Mutating a nanobody against an acyl carrier protein

The target is an acyl carrier protein from unclassified Roseateles.

Target sequence: MSTTTTEISQTLKTCLSGLAQGGAEVDLVNEDTNLFDVGIDSMNMTELVLRIEERFGLMLMPEELSADLFTRYGRLVDFVQRKLTHE

Starting nanobody, numbered sequentially like the target: QVQLQESGGGLVQAGGSLRLSCAASGTSFKDAYLGWYRQAPGKEREFVATINIRGRTYYADSVKGRFTISRDNAKNTVYLQMNSLKPEDTAVYYCAVAALQRGEEPGFKVYWGQGTQVTVSS

Predicted structure:
């Protein structure tokens, strides 16, 4: 079954749930949101990455974890879409 | 300051084996994603293998079944066991470490070794 951008975003928001300590509203996350501004930090980044791998059935590689993958939510959604289509 | 030191490369006959090591200082592998990449002459750097924080592994199709990645967090070292080597495995092999940054910069930073040459002769 093909996974739409909307479905990917819904699943990513479930991965974020409970990690954004400090009361950030996951439903207010949009494509321009910097995840580090809404409560993702070094203490919960590992759990986020592991949730993404588990929920989507994918593996992140070291080179993919670099740069600004988490500084713009839309980039993360696009990344997951590419991984699921093997692009 | 993070430093990566690779070892174990060399010249080997086709069908032979090598074991690469990459030891790190200045960071901890406990919460790090580790991997190996390679670059053959005239080609772009390509993914070889990775091992995640929980020990799950993933391999490029070209090496699956022949190469094994492993980690020793106590020694801050990642290994690549390369068996049944072929001439097309000839490349410079790089370890890659995606580790959480200390201080106020959040997220992972990717560190690369300087590379170790593997040459497989027919």
């Amino acid at each position: 079954m093909s996974t739409t951008t909307t479905e990917i975003s819904q699943t990513l928001k479930t991965c974020l749930s409970g990690l954004a300590q400090g009361g950030a509203e996951v439903d207010l996350v949009n494509e321009d949101t910097n995840l580090f501004d809404v409560g993702i930090d070094s203490m919960n980044m590992t759990e986020l990455v592991l949730r993404i791998e588990e929920r989507f059935g994918l593996m992140l590689m070291p080179e993919e974890l670099s740069a600004d993958l988490f500084t713009r939510y839309g980039r993360l959604v696009d990344f997951v879409q590419r991984k699921l289509t093997h692009e | 300051q993070v430093q990566l030191q690779e070892s174990g490369g060399g010249l080997v006959q086709a069908g032979g084996s090598l074991r690469l090591s990459c030891a790190a200082s200045g960071t901890s592998f406990k919460d790090a994603y580790l991997g190996w990449y390679r670059q053959a002459p005239g080609k772009e750097r390509e993914f070889v293998a990775t091992i995640n924080i929980r020990g799950r592994t993933y391999y490029a199709d070209s090496v699956k079944g022949r190469f094994t990645i492993s980690r020793d967090n106590a020694k801050n070292t990642v290994y690549l066991q390369m068996n049944s080597l072929k001439p097309e495995d000839t490349a410079v092999y790089y370890c890659a470490v995606a580790a959480l940054q200390r201080g106020e910069e959040p997220g992972f930073k990717v560190y690369w070794g300087q590379g170790t040459q593997v040459t497989v002769s027919s």

All structures and outcomes here were predicted by a model, not measured in experiments.

The first mutant, Asp31→His, Tyr33→His and Ala98→Val, scored far below the reference, which was the starting nanobody. Its placement on the target was too uncertain to read new contacts. In CDR1, Tyr33 had rested against the target's Val49, Leu60 and Leu65 and hydrogen-bonded to Glu53. A smaller, more polar histidine may cover that greasy surface poorly.

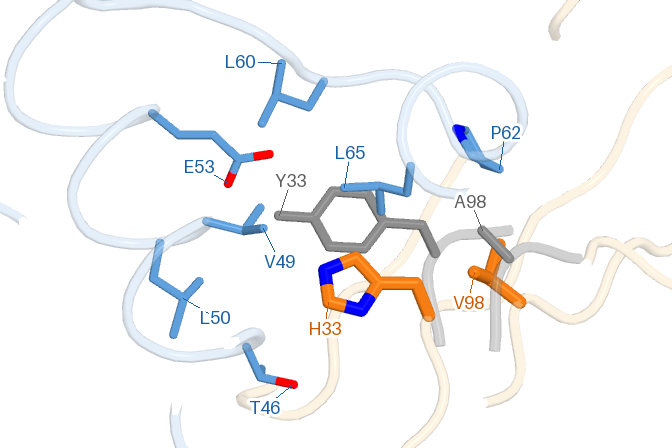
Tyr33→His and Ala98→Val near the target's Val49, Glu53 and Leu65, with old side chains gray, new ones orange and target residues blue. Here and below, any dashes link polar atoms that lie close in one sampled model; a bond that most other predictions lack is treated as absent in the text.

Ile53→Tyr, Arg54→Leu and Ala96→Met were computed to be strongly unfavorable, and no reliable complex emerged. The original residues had touched the target's Thr46, Leu50 and Pro62, respectively. Methionine may have needed more room than alanine's spot offered.

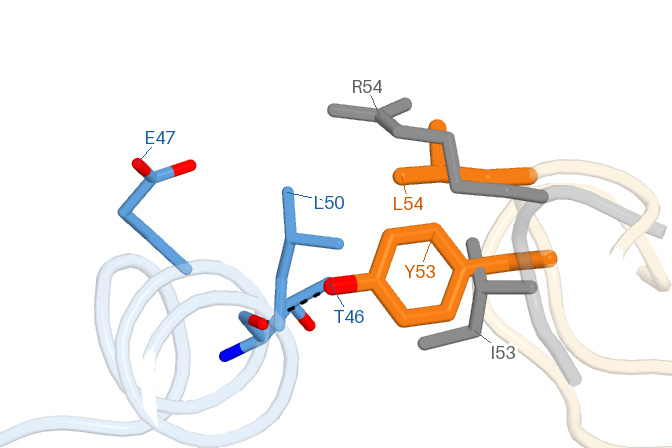
Ile53→Tyr and Arg54→Leu beside the target's Thr46, Glu47 and Leu50.

With Leu34→Phe, Thr50→His and Phe108→His, the nanobody fell far below the reference and could not be placed with confidence. Phe108, in CDR3, had lain against the target's Met45 and Leu65, nonpolar partners that probably suit histidine less well. The other two positions had only grazed the target.

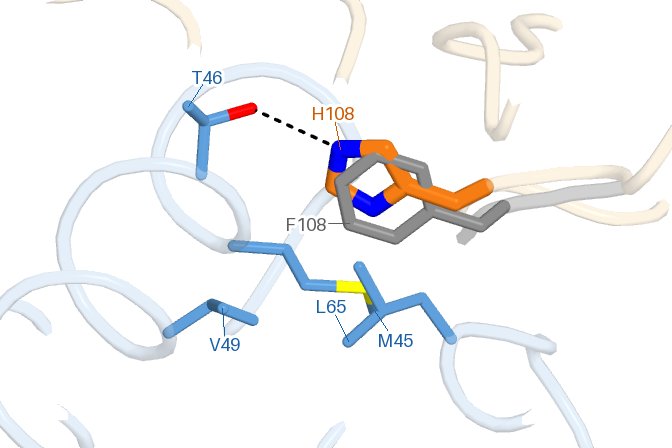
Phe108→His with the target's Met45, Val49 and Leu65.

Asn52→Arg, Arg56→Lys and Val110→Met also scored far lower, leaving the binding geometry unresolved. In CDR2, Asn52 had hydrogen-bonded to the target's Glu53 and, like Arg56, touched Met59, while Val110 met Pro62 and Glu63. Arginine can pair with glutamate, but may be too long to stand in for asparagine here.

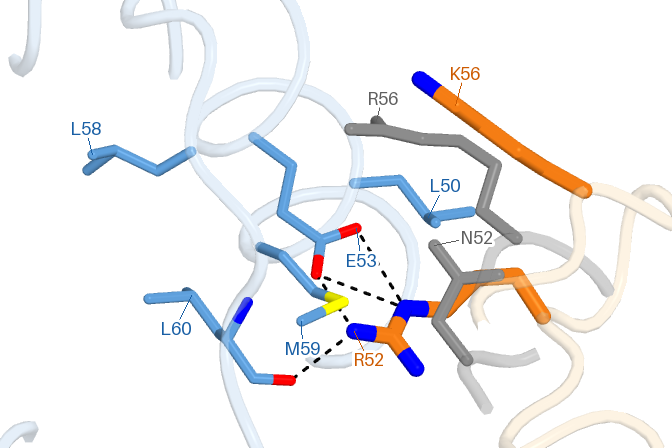
Asn52→Arg and Arg56→Lys near the target's Glu53 and Met59.

The combination of Gly35→Met, Ala96→Tyr and Phe108→Asn was computed to be highly unfavorable. With no dependable structure, the cause can only be inferred: two tiny residues near the target's Pro62 became bulky, and the ring against Met45 and Leu65 became a short, polar amide.

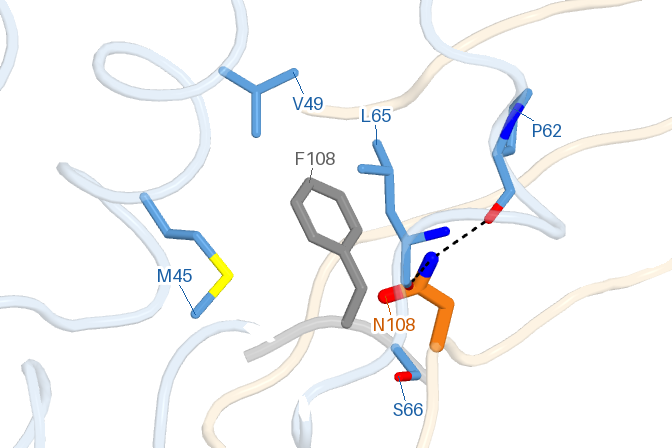
Phe108→Asn with the target's Met45, Val49 and Leu65.

Ile53→Leu, Gln101→His and Pro106→Phe scored below the reference. Leu53 kept the target's Thr46 and added Leu50, and Phe106 extended proline's contact with Phe36 to Asp41, Ser42 and Met45. His101 lost only a faint touch on Ser42. These mostly broader contacts do not explain the decline.

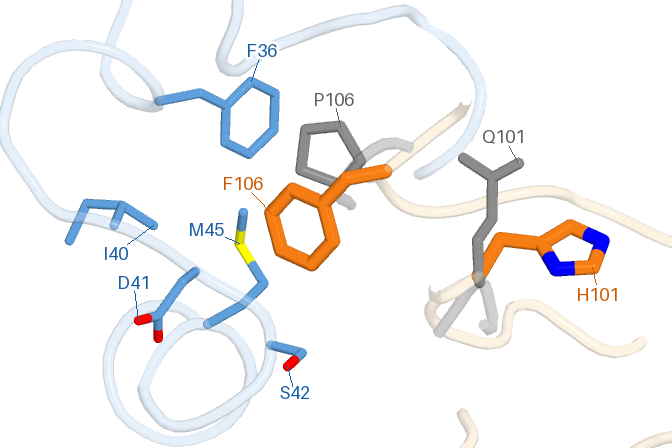
Pro106→Phe and Gln101→His near the target's Phe36, Asp41, Ser42 and Met45.

A mutant carrying Arg54→His, Phe108→Val and Val110→Ser scored far below the reference and had no trustworthy placement. All three side chains shrank, which plausibly left the target's Leu50, Met45, Leu65 and Pro62 less well covered.

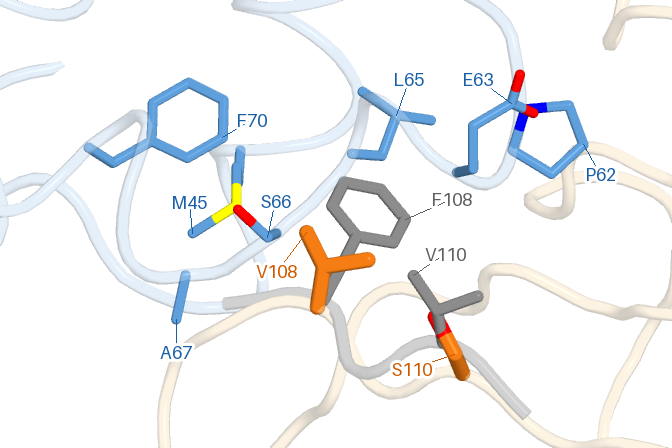
Phe108→Val and Val110→Ser near the target's Met45, Pro62, Glu63 and Leu65.

Tyr33→Phe, Ile53→Pro and Lys109→Tyr scored above the reference and together became the new one. Without its hydroxyl, residue 33 gave up the hydrogen bond to the target's Glu53 and the contact with Leu60, but kept Val49 and Leu65 and added Thr46 and Leu50. Pro53 met Leu50 instead of Thr46, Tyr109 reached Ala67 where lysine had no lasting partner, and the nanobody's Arg54 gained a salt bridge to Glu47. Nonpolar cover of this helix may matter more than the lost bond, though the three mutations share the credit.

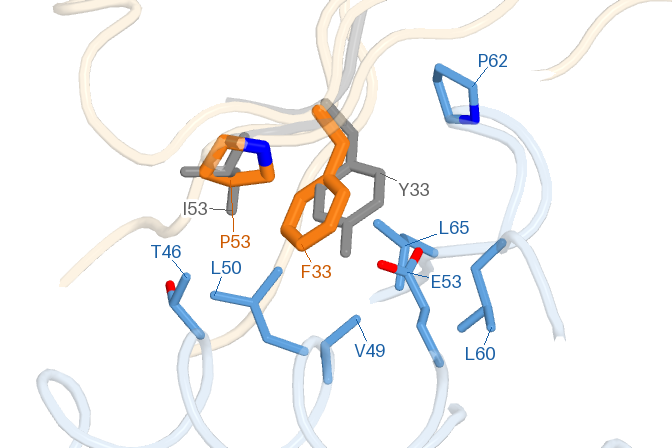
Tyr33→Phe and Ile53→Pro by the target's Thr46, Val49, Leu50 and Glu53.

Leu34→Asn, Thr50→Val and Arg102→Tyr were computed to be unfavorable. Val50 sat more firmly on the target's Pro62, but Tyr102 lost arginine's hydrogen bond and packing with Ser42. Asn34 hardly met the target, like the leucine before it, so any cost there may lie in the nanobody's own fold.

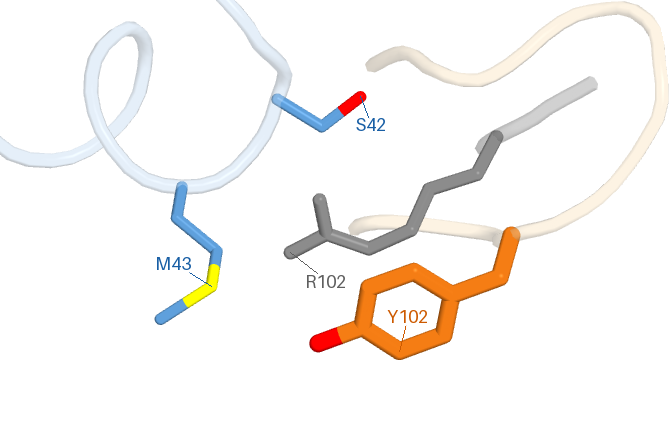
Arg102→Tyr near the target's Ser42 and Met43.

For Phe33→Lys, Arg54→Ile and Thr57→Ile, the result was far below the reference, with no convincing complex. Lysine put a charge where a ring had covered the target's Val49, Leu50 and Leu65, and isoleucine could not reproduce Arg54's salt bridge to Glu47. Either could have been costly.

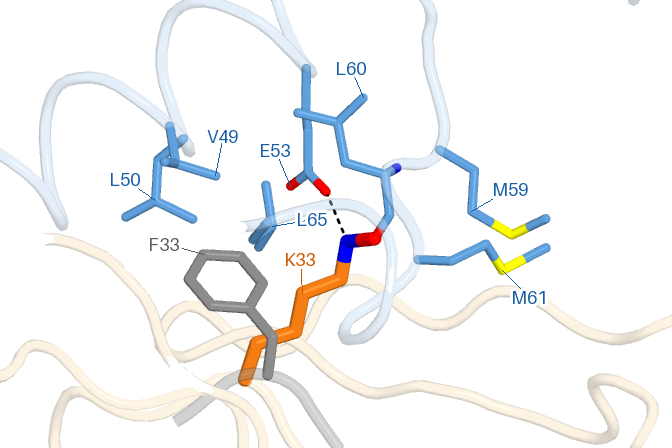
Phe33→Lys with the target's Val49, Leu50, Glu53 and Leu65.

Phe33→Leu, Arg54→Asn and Thr57→Val were likewise computed to be very unfavorable. Leu33 held the target's Val49 and Leu65 but no longer reached Thr46 or Leu50, suggesting that a greasy side chain also needs breadth here. Asn54 stayed against Leu50 without the salt bridge, and the framework's Tyr37 lost its hydrogen bond to the backbone of the target's Glu63.

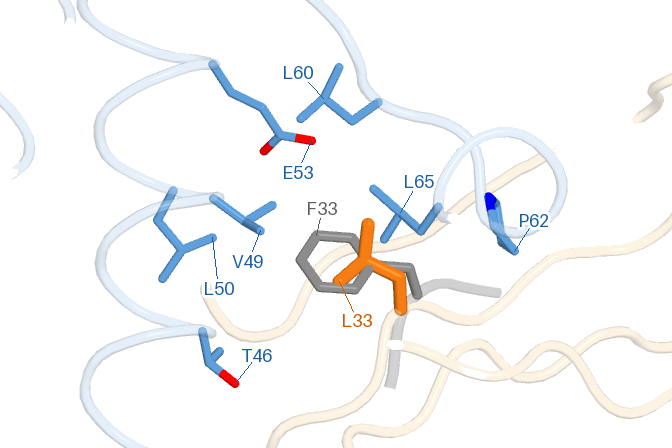
Phe33→Leu with the target's Thr46, Val49, Leu50 and Leu65.

The mutant with Tyr58→Lys, Arg102→Pro and Val110→Leu scored higher than the reference and replaced it. Lys58 let go of the target's Met61, stayed on Met59 and formed a salt bridge with Glu87, a plausible source of the gain. Leu110 kept valine's contacts with Pro62 and Glu63. Pro102 lost the hydrogen bond to Ser42, so losing that bond need not sink a design.

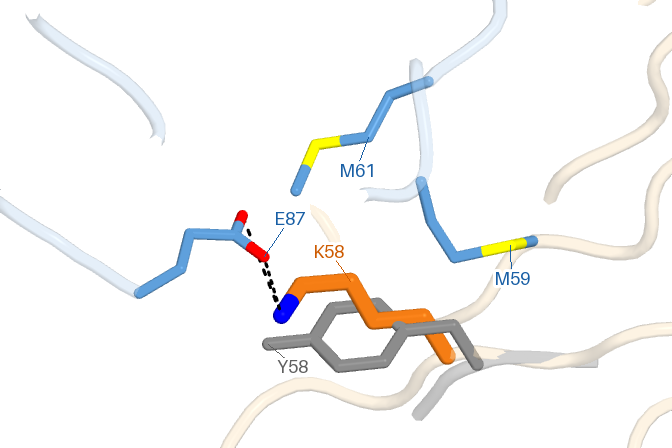
Tyr58→Lys near the target's Met59, Met61 and Glu87.

Asn52→Tyr, Arg54→Asn and Ala96→Pro came in far below the reference. Tyr52 still hydrogen-bonded to the target's Glu53 but left Met59, and Pro96 lost alanine's light touch on Pro62. Neutral Asn54 forfeited salt bridges to both Glu47 and Glu54 of the target, which suggests that this acidic stretch prefers a long, positive partner. The nanobody's Tyr37 again lost its backbone hydrogen bond.

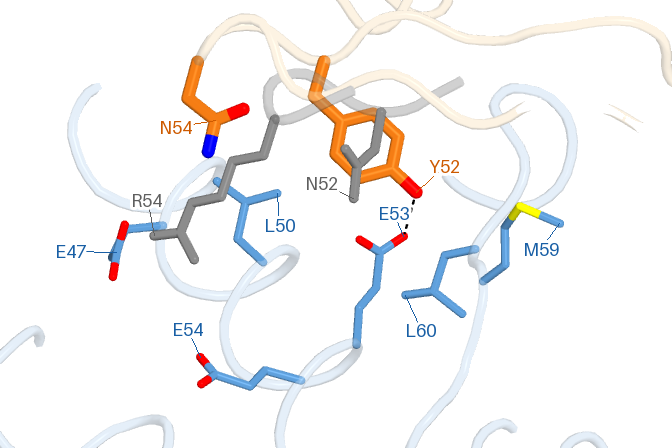
Asn52→Tyr and Arg54→Asn beside the target's Glu47, Leu50, Glu53 and Glu54.

Phe33→Arg, Leu34→Thr and Arg56→Pro were computed to be heavily unfavorable. Arg33 formed a salt bridge with the target's Glu53 but abandoned Val49 and Leu50, apparently a poor exchange. Pro56 still touched Met59, and Thr34 remained marginal. At the target's Glu63, framework Arg45 lost a salt bridge, and Tyr37 traded its bond to the backbone for one to the side chain.

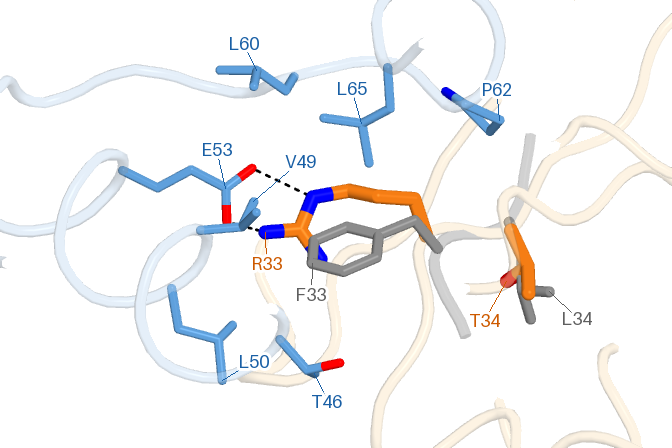
Phe33→Arg and Leu34→Thr near the target's Val49, Leu50, Glu53 and Pro62.

Three CDR3 mutations, Ala99→Leu, Leu100→Ala and Glu104→Pro, scored above the reference and were carried forward. Ala100 nestled against the target's Ser42 and Met45, which leucine had only brushed. The nanobody's Pro102 now met Ser42, Phe108 regained Phe70, and Phe33 regained Thr46. Positions 99 and 104 made no lasting target contact before or after. The smaller side chain may have let the loop sit closer, and proline may have stiffened it.

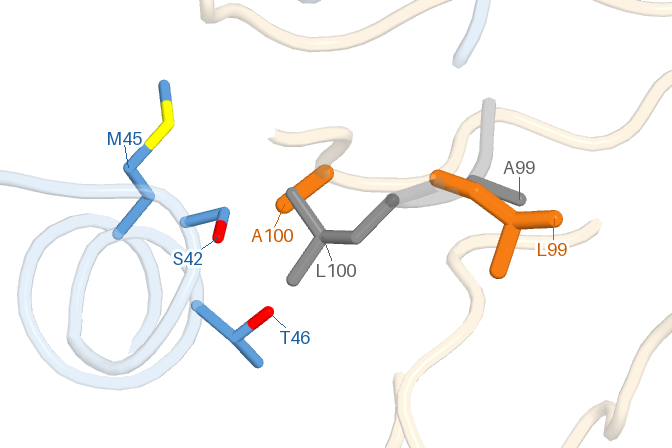
Leu100→Ala and Ala99→Leu near the target's Ser42, Met45 and Thr46.

With Leu34→Ile, Pro106→Leu and Phe108→Gln, the mutant scored below the reference. Leu106 lost the target's Phe36, and polar Gln108 kept none of the ring's contacts with Met45, Val49, Leu65 and Phe70. The nanobody's Ala100 and Pro102 shed contacts too, as if the loop had lost its anchor.

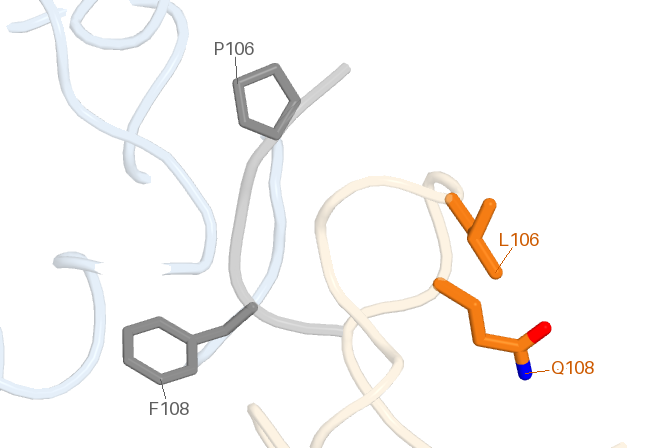
Phe108→Gln and Pro106→Leu, with the old nanobody laid onto the new pose and no target residue near enough to draw.

Ala96→Leu, Gly107→Trp and Phe108→Ile were computed to be strongly unfavorable. Ile108 retained the target's Met45 and Leu65 but missed Val49 and Phe70, and Trp107 reached Ala67. Leu96 pressed on Pro62 and Glu63, while the nanobody's Leu110 lost Pro62 and Tyr37 lost its backbone hydrogen bond. The added bulk may have displaced useful neighbors.

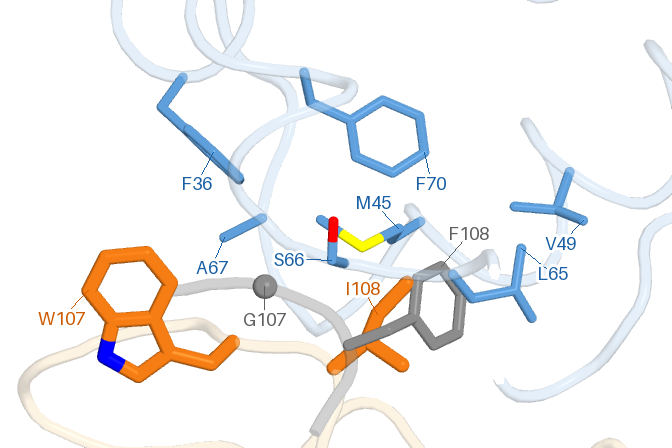
Phe108→Ile and Gly107→Trp near the target's Met45, Val49, Leu65 and Phe70.

The best design carried Tyr33→Phe, Ile53→Pro, Tyr58→Lys, Ala99→Leu, Leu100→Ala, Arg102→Pro, Glu104→Pro, Lys109→Tyr and Val110→Leu. It scored far above the starting nanobody, with a confidently predicted interface.

Final sequence: QVQLQESGGGLVQAGGSLRLSCAASGTSFKDAFLGWYRQAPGKEREFVATINPRGRTKYADSVKGRFTISRDNAKNTVYLQMNSLKPEDTAVYYCAVALAQPGPEPGFYLYWGQGTQVTVSS

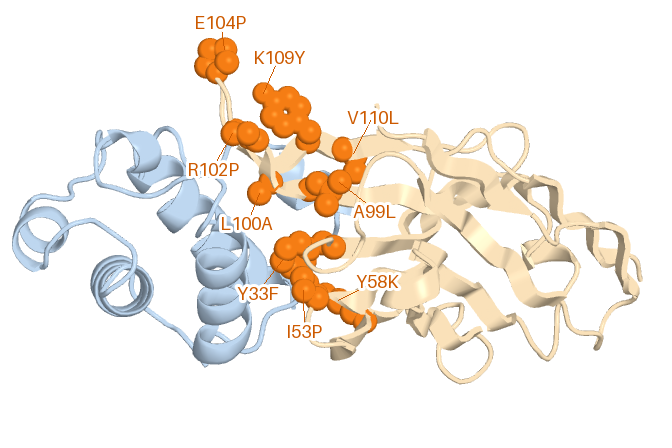
The final complex, with the target pale blue, the nanobody pale orange and side chains that differ from the start as orange spheres.

Because mutations always came in threes, the lessons rest on recurring patterns. The predictions favor aromatic rings at nanobody positions 33 and 108, covering the target's Met45, Thr46, Val49, Leu50, Leu65 and Phe70. Every mutant with a smaller, polar or charged replacement at either position scored lower. Around these rings, they favor positive side chains at 54 and 58 for the target's Glu47 and Glu87, asparagine at 52 for Glu53, and framework Tyr37 and Arg45 for Glu63.

Elsewhere, the predictions favor compact residues: alanines at 96 and 98 beside the target's Pro62, alanine at 100 against Ser42 and Met45, and prolines at 53 and 106 against Leu50 and Phe36. A nonpolar residue at 110 suits Pro62 as well. They argue against enlarging position 96, removing the charge at 54, or giving up hydrophobic cover at 33 for a salt bridge.